A leucine in one of the helices of a bacterial acylphosphatase stands out for its company: it is an oily side chain amid arginines, aspartates and glutamates. The site around it spans helical surface, a short loop and a neighbouring strand, and the binder facing it is an antibody Fv. All structures here are predictions, and each verdict on binding is computed from them, with nothing measured.

Target sequence: MAERRCWFVSGRVQGVWFRECTRREAERLGGLTGWVKNLPDGRVQVLAEGATDRLDALRLFLGEGPDLAAVERVMEASPPTTAGLEGFRVTG

Starting design: VH: EVQLQQSGAELVKAGASVKLSCPASGLTITKHASHWVKQRPEQGLEWIGRIYGFSGDTKFDPKFQGKATITADTSSNTAYLQLSSLTSEDTAVYYCARDTYKGFKYWGQGTTLTVSS VL: DIQMTQSSSSFSVSLGDRVTITCKATEDINKFLAWYQQKPGSAPRLLISGASKLKTGVPSRFSGSGSGKDYTLSITSLQTEDVATYYCQQYRNGPLTFGGGTKLEIK

The two are predicted to dock like this:
């Protein structure tokens, strides 16, 4: 059963390949669509849609991040209501 | 540095319940998953189940449904395993482990449970 | 549920040997596979995740490979401290499952 989740990731998470590593991991997990982008305030925002088990696995990744990252917090928020998502991509 | 300091050995009568604890330092329970693993004497590893610290969601191997309960306390940074209706088959070492992604990187030292008749 | 089979329960080995331990899943696990080392009286130690990604502090003589259902752990020059039991574990889907273990014993 597919669901949609939105996360905000804070800490040292920009300029550390976070977005591209998130895109690669979502592709490796499979069955996920959505996007990842940097925010002006220094956070990273992730929107993902897929099966619960795949979303939980992606959430585990976000808590760790790539080697250069230092994730302080992952906060879940209500996902934006948008049209159907295609693929998983870096958007900002 | 990360430490998972499991509670001490337990000797418990058959039919009773026991609650094992796994407080951690150096890791925040809400960021990760906490897992419990059983190992009977000279036997292999059996996954019991896990709790996601970020959601409280649990999952168990079907063999432990109804036997095991896993909880987490964020204020004490502690995961718990409760085992009910103990039998001699429950005599084992119980490990807690933390999954920060890509495997169980951190393990407790194990708690020996002995179930007496 | 995904079952993991390690075809050999033990190997007799000599120091300096190249040792290969195999692990087979009942369905495709897409490299969501970890290897653990366990010595008597101690907790397991994570060696490899993602089928081939060696963890920090693990000697480079250890390596992992495989895809789909079939995976291997290799030790290229066995040392005395490598005498242990090795477990594979899939983490593709819950319930998570371990292989039965492969114990290395010195000849």
């Amino acid at each position: 059963m597919a669901e949609r989740r939105c996360w905000f990731v804070s800490g040292r998470v920009q300029g550390v390949w976070f977005r591209e590593c998130t895109r690669r991991e979502a592709e490796r997990l499979g069955g996920l669509t959505g996007w990842v982008k940097n925010l002006p305030d220094g956070r990273v925002q992730v929107l993902a849609e897929g099966a619960t088990d795949r979303l939980d696995a992606l959430r585990l990744f976000l808590g760790e991040g790539p080697d250069l990252a230092a994730v302080e917090r992952v906060m879940e928020a209500s996902p934006p209501t948008t049209a159907g998502l295609e693929g998983f991509r870096v958007t900002g | 540095e990360v430490q998972l300091q499991q509670s001490g050995a337990e000797l418990v009568k058959a039919g009773a319940s026991v609650k094992l604890s796994c407080p951690a330092s150096g890791l925040t329970i809400t960021k990760h998953a906490s897992h419990w693993v059983k190992q009977r004497p000279e036997q292999g590893l059996e996954w019991i189940g896990r709790i996601y610290g970020f959601s409280g969601d649990t999952k168990f191997d079907p063999k432990f449904q109804g036997k095991a309960t896993i909880t987490a306390d964020t204020s004490s940074n502690t995961a718990y395993l409760q085992l009910s209706s103990l039998t001699s088959e429950d005599t084992a070492v119980y490990y807690c482990a933390r999954d920060t992604y890509k495997g169980f990187k951190y393990w407790g030292q194990g708690t020996t449970l002995t179930v007496s008749s | 549920d995904i079952q993991m089979t390690q075809s050999s329960s033990s190997f007799s080995v000599s120091l300096g040997d190249r040792v290969t331990i195999t692990c087979k899943a009942t369905e495709d696990i897409n490299k969501f596979l970890a290897w653990y080392q366990q010595k008597p009286g101690s907790a397991p130690r994570l060696l490899i995740s993602g089928a081939s990604k060696l963890k920090t502090g693990v000697p480079s003589r250890f390596s992992g490979s495989g895809s789909g259902k079939d995976y291997t752990l290799s030790i290229t020059s066995l040392q005395t401290e490598d005498v242990a039991t090795y477990y594979c574990q899939q983490y593709r889907n819950g319930p998570l499952t371990f292989g039965g273990g492969t114990k290395l014993e010195i000849k």

HC and LC denote the antibody's heavy and light chains, each numbered sequentially along the sequence shown. The leucine is target L60. In the starting model, HC Y52, F54 and Y101 gather around it, HC K31 reaches the strand, and LC N30, F32, R92 and N93 meet target R28, L29 and R54. Each variant is built on the best design so far, called the parent, and compared with it.

## HC Y52T + LC R92Y

HC Y52 in CDR-H2 rests on target D56 and L60. LC R92 in CDR-L3 hydrogen-bonds to the backbone of target L29, although it lies near the like charge of target R54. With both replaced, the variant is predicted to bind far more weakly, and the model finds no reliable placement for it. Threonine offers less packing surface and tyrosine may miss the backbone bond, but either could be responsible.

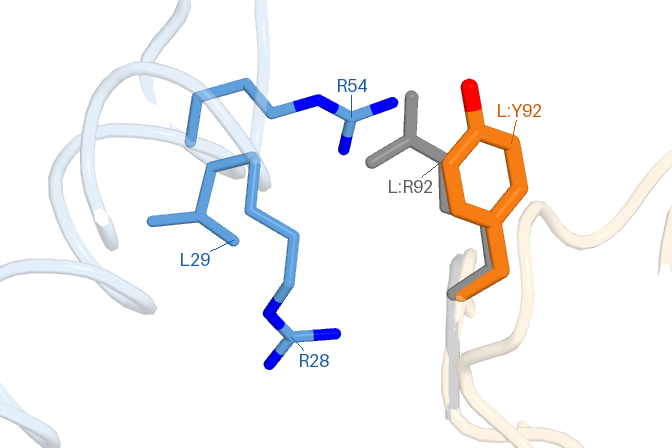
LC R92Y is overlaid on the parent's pose near target R28, L29 and R54, with the old side chain gray, the new one orange and the target blue. The close-ups each come from a single predicted structure, whose polar contacts are dashed; the text follows the consensus of the predictions, so the two can differ.

## HC K31L

The lysine, in CDR-H1, donates a hydrogen bond to the backbone of target V71. Leucine makes the antibody much less likely to bind, by the model, and no dependable complex emerges. A hydrocarbon side chain cannot supply that bond, which this parent may need to hold its position.

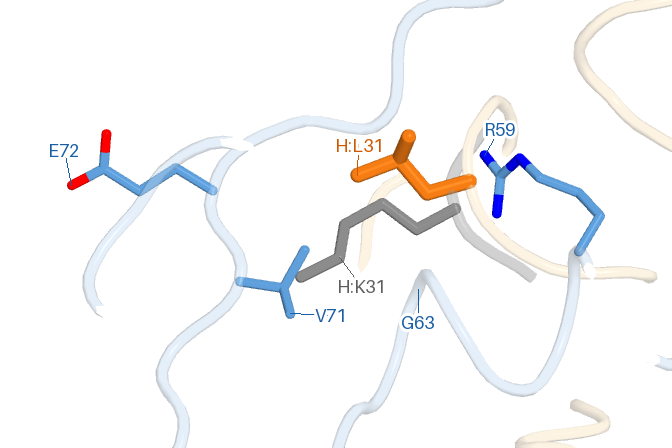
HC K31L is set on the parent's pose beside target R59, G63, V71 and E72.

## HC Y101Q + LC F32L

HC Y101 in CDR-H3 hydrogen-bonds to target E25 and packs against E25, A57, L60 and F61. LC F32 in CDR-L1 lies on target R28 and L29. The calculation strongly disfavors the pair of replacements and leaves the pose uncertain. Both remove a flat ring, so lost packing is a plausible cause.

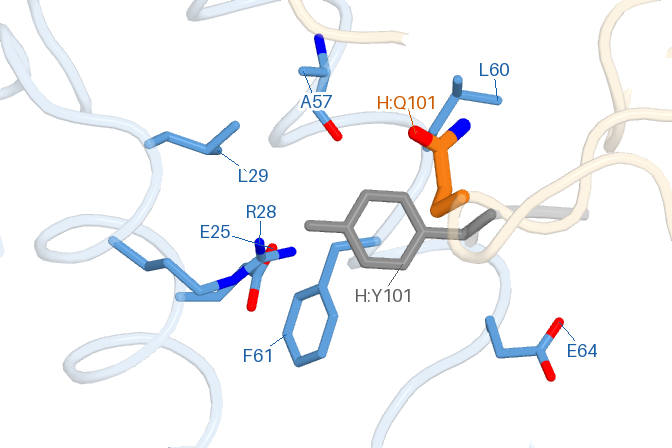
HC Y101Q is overlaid on the parent's pose among target E25, A57, L60 and F61.

## HC Y101H

Here the tyrosine that spans target E25, A57, L60 and F61 is exchanged alone for a smaller, more polar ring. The variant comes out far behind in the prediction, without a trustworthy pose. Histidine can both pack and hydrogen-bond, but in these surroundings its shorter reach may not be enough.

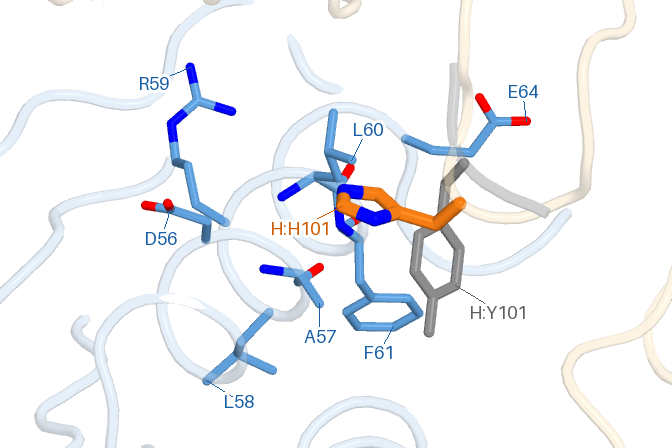
HC Y101H is shown on the parent's pose near target A57, L60, F61 and E64.

## HC A33S + HC Y101G

HC A33 only grazes target L60, whereas HC Y101 has its bond to E25 and its broad hydrophobic contact. Together the replacements are predicted to diminish binding severely, and the model cannot settle on a complex. Glycine strips away the whole ring and loosens the loop, making it the likelier culprit, though the serine is not tested alone.

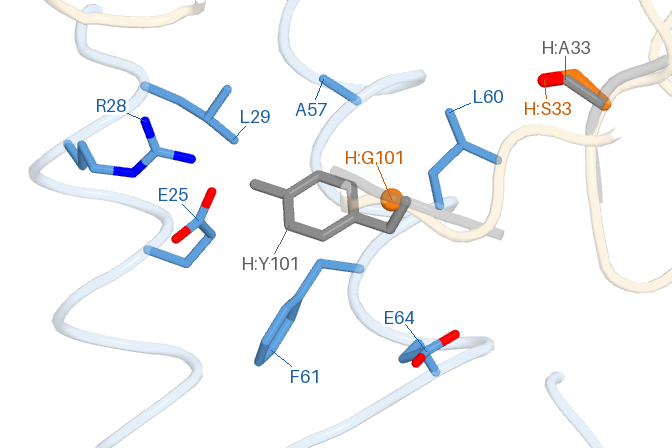
HC Y101G and A33S are laid onto the parent's pose, with target E25, A57, L60 and F61 among the residues drawn.

## HC F54W + LC F32Y

HC F54 in CDR-H2 covers target R59 and L60, and LC F32 covers target R28 and L29. This variant is predicted to bind more tightly and becomes the parent.

Both new rings keep the old partners. The backbone of HC K31 gains a hydrogen bond to target R59, while LC N30 loses its bond to the backbone of target R28. Each ring faces an arginine and a leucine, a pairing that suits aromatic side chains because they can lie against both guanidinium and hydrocarbon. Larger rings may exploit this better, but the credit cannot be divided between them.

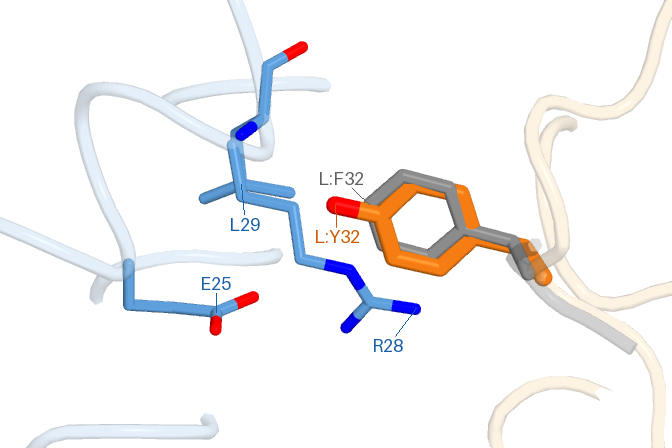
LC F32Y is shown beside target E25, R28 and L29.

## HC H32K

This CDR-H1 histidine brushes target L60, G63 and E64. Lysine is heavily disfavored by the calculation, which yields no convincing pose. A positive charge near E64 might look attractive, and the histidine's faint contacts do not explain the loss. Its ring may help to shape the loop.

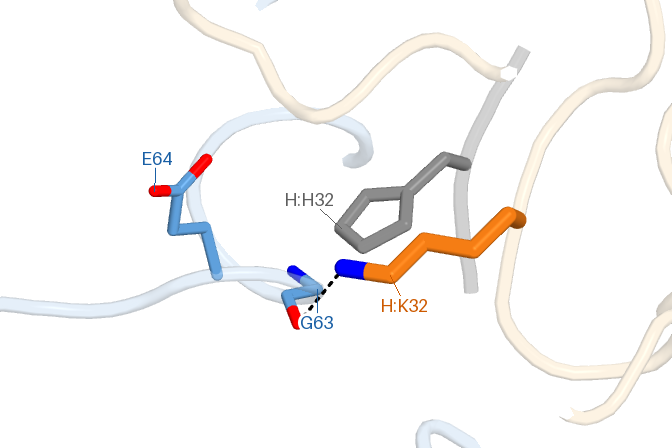
HC H32K appears with target G63 and E64.

## LC R92Y

The arginine still bonds to the backbone of target L29 and still sits near target R54. Replaced on its own, it leaves a variant far less likely to bind, by the model, with no secure placement. The backbone bond, or the arginine's fit, apparently matters more than relief from charge repulsion.

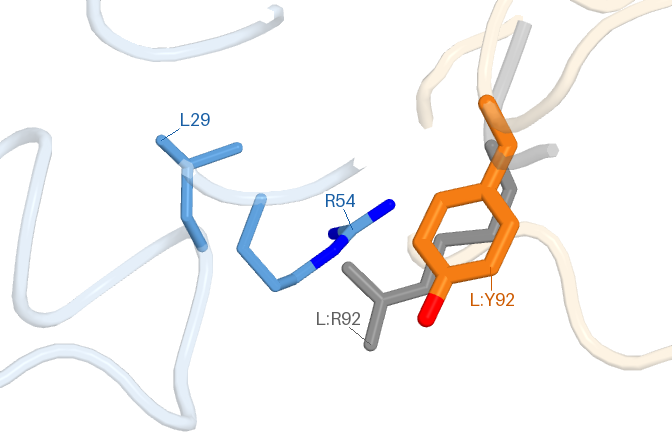
LC R92Y appears with target L29 and R54.

## HC R50G + HC Y52I

HC R50 has no lasting contact with the target, and HC Y52 now packs on target D56. The prediction puts this variant well behind the parent and gives it no credible pose. Isoleucine may be a poor substitute for the flat ring, or glycine may remove support from CDR-H2. Both losses at position 52 involve a second replacement, so the case for tyrosine remains indirect.

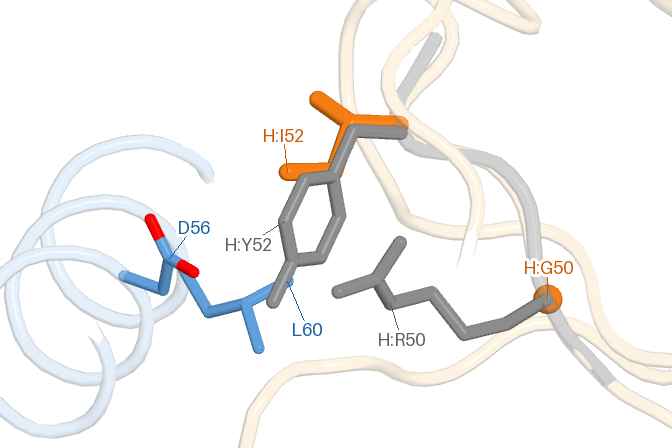
HC Y52I and R50G are overlaid on the parent's pose near target D56 and L60.

## HC D99E

The aspartate in CDR-H3 makes only glancing contact with target L60. Lengthening it by a methylene is predicted to diminish binding. The glutamate does pack on L60, but HC Y101 gives up its hydrogen bond and packing with target E25 and leans on target E64. The extra length seems to gain one contact by displacing a more useful neighbour.

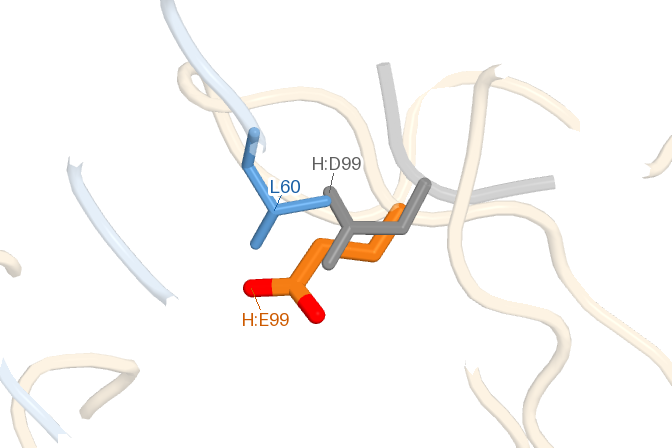
HC D99E is shown next to target L60.

## HC Y101H + LC G50Q

HC Y101 retains its bond to target E25 and its packing on E25, A57, L60 and F61. LC G50 in CDR-L2 scarcely reaches target R28. The calculation favors this variant, and both replacements pass into the new parent.

Histidine keeps the hydrogen bond and packs on E25, L60 and F61. The glutamine touches R28 only lightly, and LC N30 recovers its bond to the R28 backbone. The same histidine fared badly in the starting design, so its value evidently depends on context. HC W54 and LC Y32 may now steady the complex enough to accommodate it, or the glutamine may supply the gain.

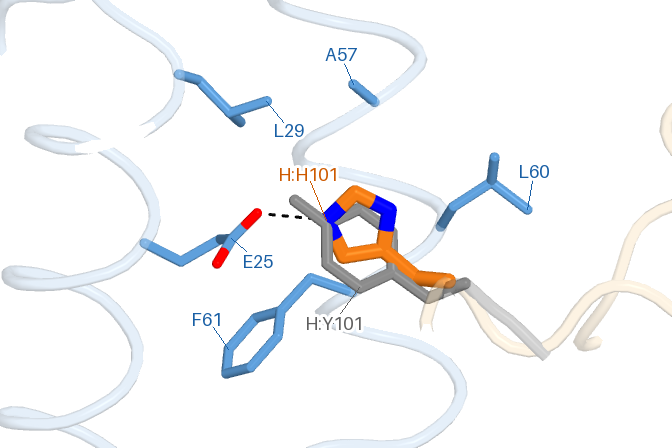
HC Y101H is shown among target E25, L29, A57, L60 and F61.

## HC T30I + LC N30P

HC T30 hydrogen-bonds through its backbone to target R59, and LC N30 bonds to the backbone of target R28. Much weaker binding is predicted for the double replacement. Isoleucine preserves the R59 bond, as a main-chain contact allows, but proline hardly touches R28. Proline lacks a hydrogen-bond donor and constrains the loop, so it is the more probable cause, although isoleucine is not cleared.

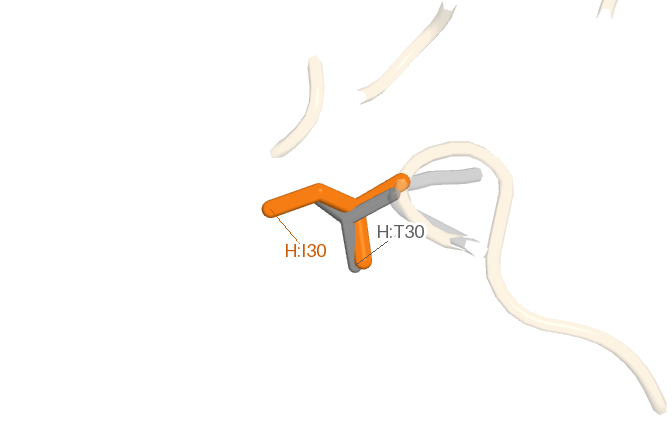
HC T30I is shown with no target residue close enough to draw.

## LC N30R + LC R92A

LC N30 and R92 hold the target backbone at R28 and L29, respectively. The variant comes out behind in the prediction. Alanine makes no steady contact, the new arginine lies near the like charge of target R54, and LC N93 loses its hydrogen bond to R54. In effect the repulsion is relocated while the backbone bonds disappear, which probably accounts for the decline.

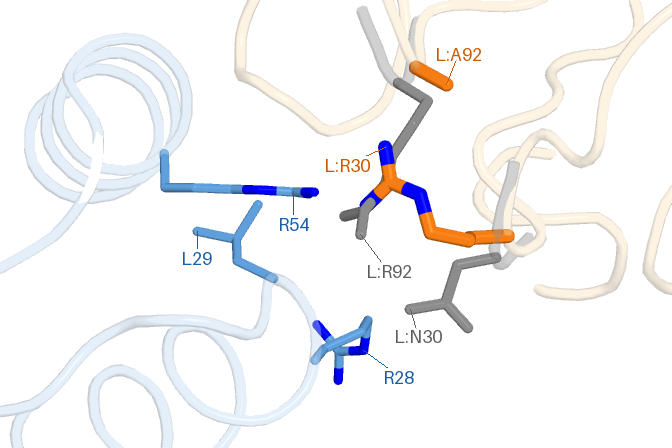
LC N30R and R92A are shown with target R28, L29 and R54.

## HC T100N + LC Y32F

HC T100 packs on target E64. In the current parent, LC Y32 hydrogen-bonds to target E25 as well as lying on R28 and L29. By the model, this variant is much less likely to bind, and its pose is unresolved. Phenylalanine lacks the hydroxyl that can bond to E25, while asparagine changes the shape presented to E64. Either loss could matter.

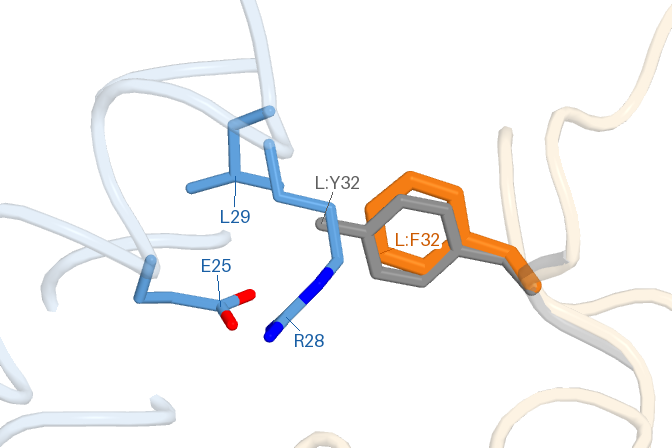
LC Y32F is placed on the parent's pose beside target E25, R28 and L29.

## HC K31P + LC Y32H

HC K31 bonds to target R59 through its own backbone and also to the backbone of target V71. LC Y32 contacts target E25, R28 and L29. The calculation goes sharply against the variant and offers no reliable complex. Proline may distort CDR-H1 where it meets R59, and histidine may be too short to do the tyrosine's work, but the effects are not separated.

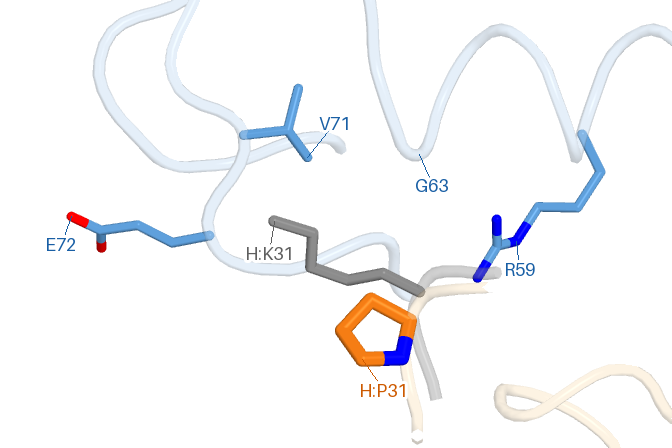
HC K31P is overlaid on the parent's pose near target R59, G63, V71 and E72.

## HC K31L in the current parent

The lysine, with its bonds to target R59 and the V71 backbone, is again the only residue changed. The replacement is predicted to boost binding, and the variant takes over as parent.

Leucine retains the backbone bond to R59 and packs along target V71, E72 and R73. Even charged residues offer hydrocarbon stems to such a side chain. The starting design did not tolerate this replacement, but it also lacked the R59 bond at this position. With the loop held that way, trading a polar contact for packing may become worthwhile.

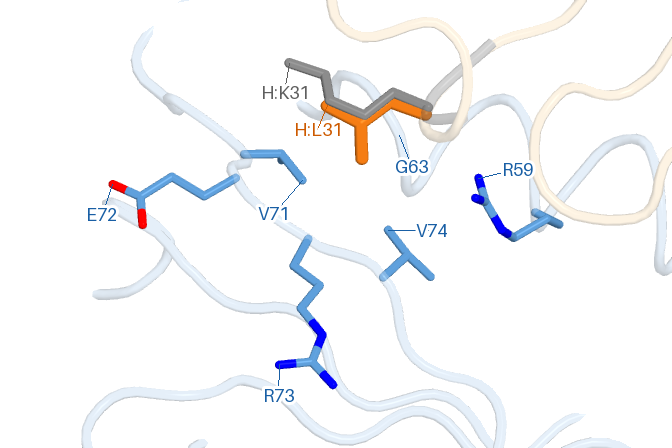
HC K31L is shown with target R59, V71, E72 and R73 among its neighbours.

## HC L31Y

The leucine lies along target V71, E72 and R73, with its backbone bonded to R59. Tyrosine is predicted to bind far more weakly. It finds no stable contact, the antibody shifts, HC T30 loses its bond to target R59, and HC H101 parts from target E25. The ring appears too bulky for this spot, with consequences that spread across the interface.

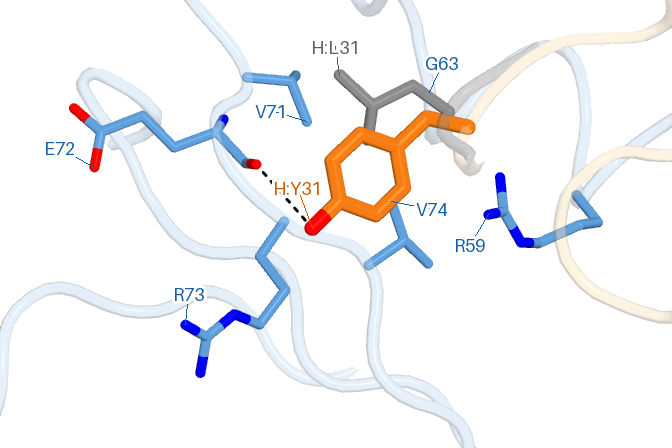
HC L31Y is shown near target R59, V71, E72 and R73.

## LC Y32V

LC Y32 packs on target R28 and L29 and hydrogen-bonds to E25 and the L29 backbone. With valine, the design falls behind in the prediction. The short side chain only skims R28, and LC R92 loses its bond to the L29 backbone. HC H101 picks up packing on L29 but loses it on target E25 and F61. The tyrosine thus seems to position its neighbours as well as make its own contacts.

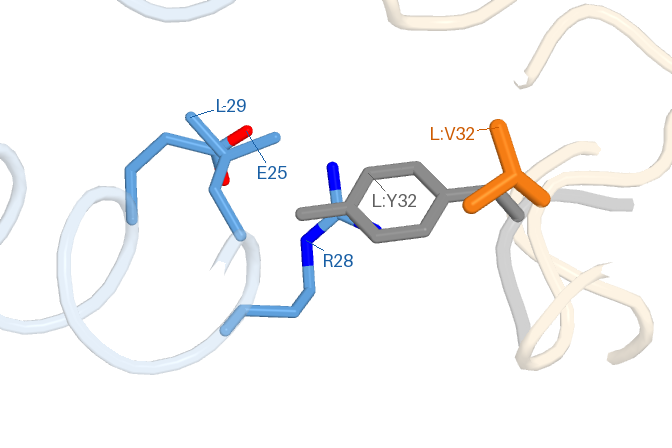
LC Y32V is shown beside target E25, R28 and L29.

## What the target asks of a binder

The best design carries HC K31L + F54W + Y101H and LC F32Y + G50Q. It is predicted to bind far more tightly than the starting design, and its modelled interface is confident.

Final design: VH: EVQLQQSGAELVKAGASVKLSCPASGLTITLHASHWVKQRPEQGLEWIGRIYGWSGDTKFDPKFQGKATITADTSSNTAYLQLSSLTSEDTAVYYCARDTHKGFKYWGQGTTLTVSS VL: DIQMTQSSSSFSVSLGDRVTITCKATEDINKYLAWYQQKPGSAPRLLISQASKLKTGVPSRFSGSGSGKDYTLSITSLQTEDVATYYCQQYRNGPLTFGGGTKLEIK

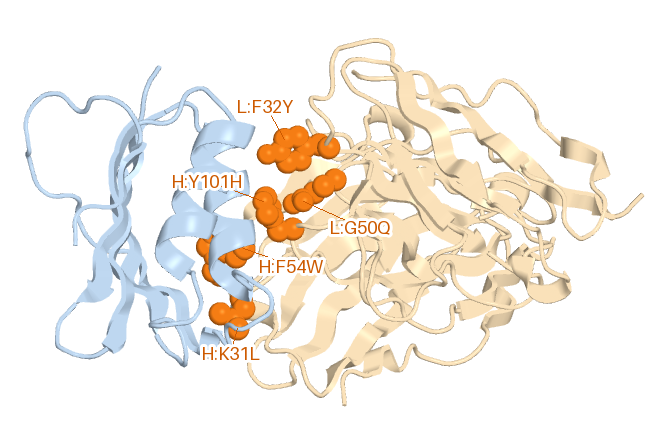
The whole final complex has the target in pale blue, the binder in pale orange and the side chains that differ from the start as orange spheres.

The predictions favor rings over the helices. HC W54 covers target R59 and L60, with HC Y52 alongside on D56. HC position 101 suits a ring that can pack on target L60 and F61 while bonding to E25, which means tyrosine or, in the later setting, histidine. LC position 32 does best with tyrosine, lying on target R28 and L29 and also bonding to E25. At the strand, leucine is favored at HC position 31 in a parent whose CDR-H1 backbone already holds target R59.

Polar contacts complete the modelled interface. LC N30 and R92 bond to the target backbone at R28 and L29, LC N93 to target R54, and HC H32 to the backbone of target G63. HC K102 forms a salt bridge with target D67, though it is never varied.

The calculations disfavor variants that lose the interface rings, put tyrosine at HC 31, lysine at HC 32 or glutamate at HC 99, or give up LC R92 despite its nearby like charge. Both proline variants also fare poorly, each with a second replacement present. Predicted preferences depend on the parent, so a replacement disfavored early can merit another test once its surroundings have changed.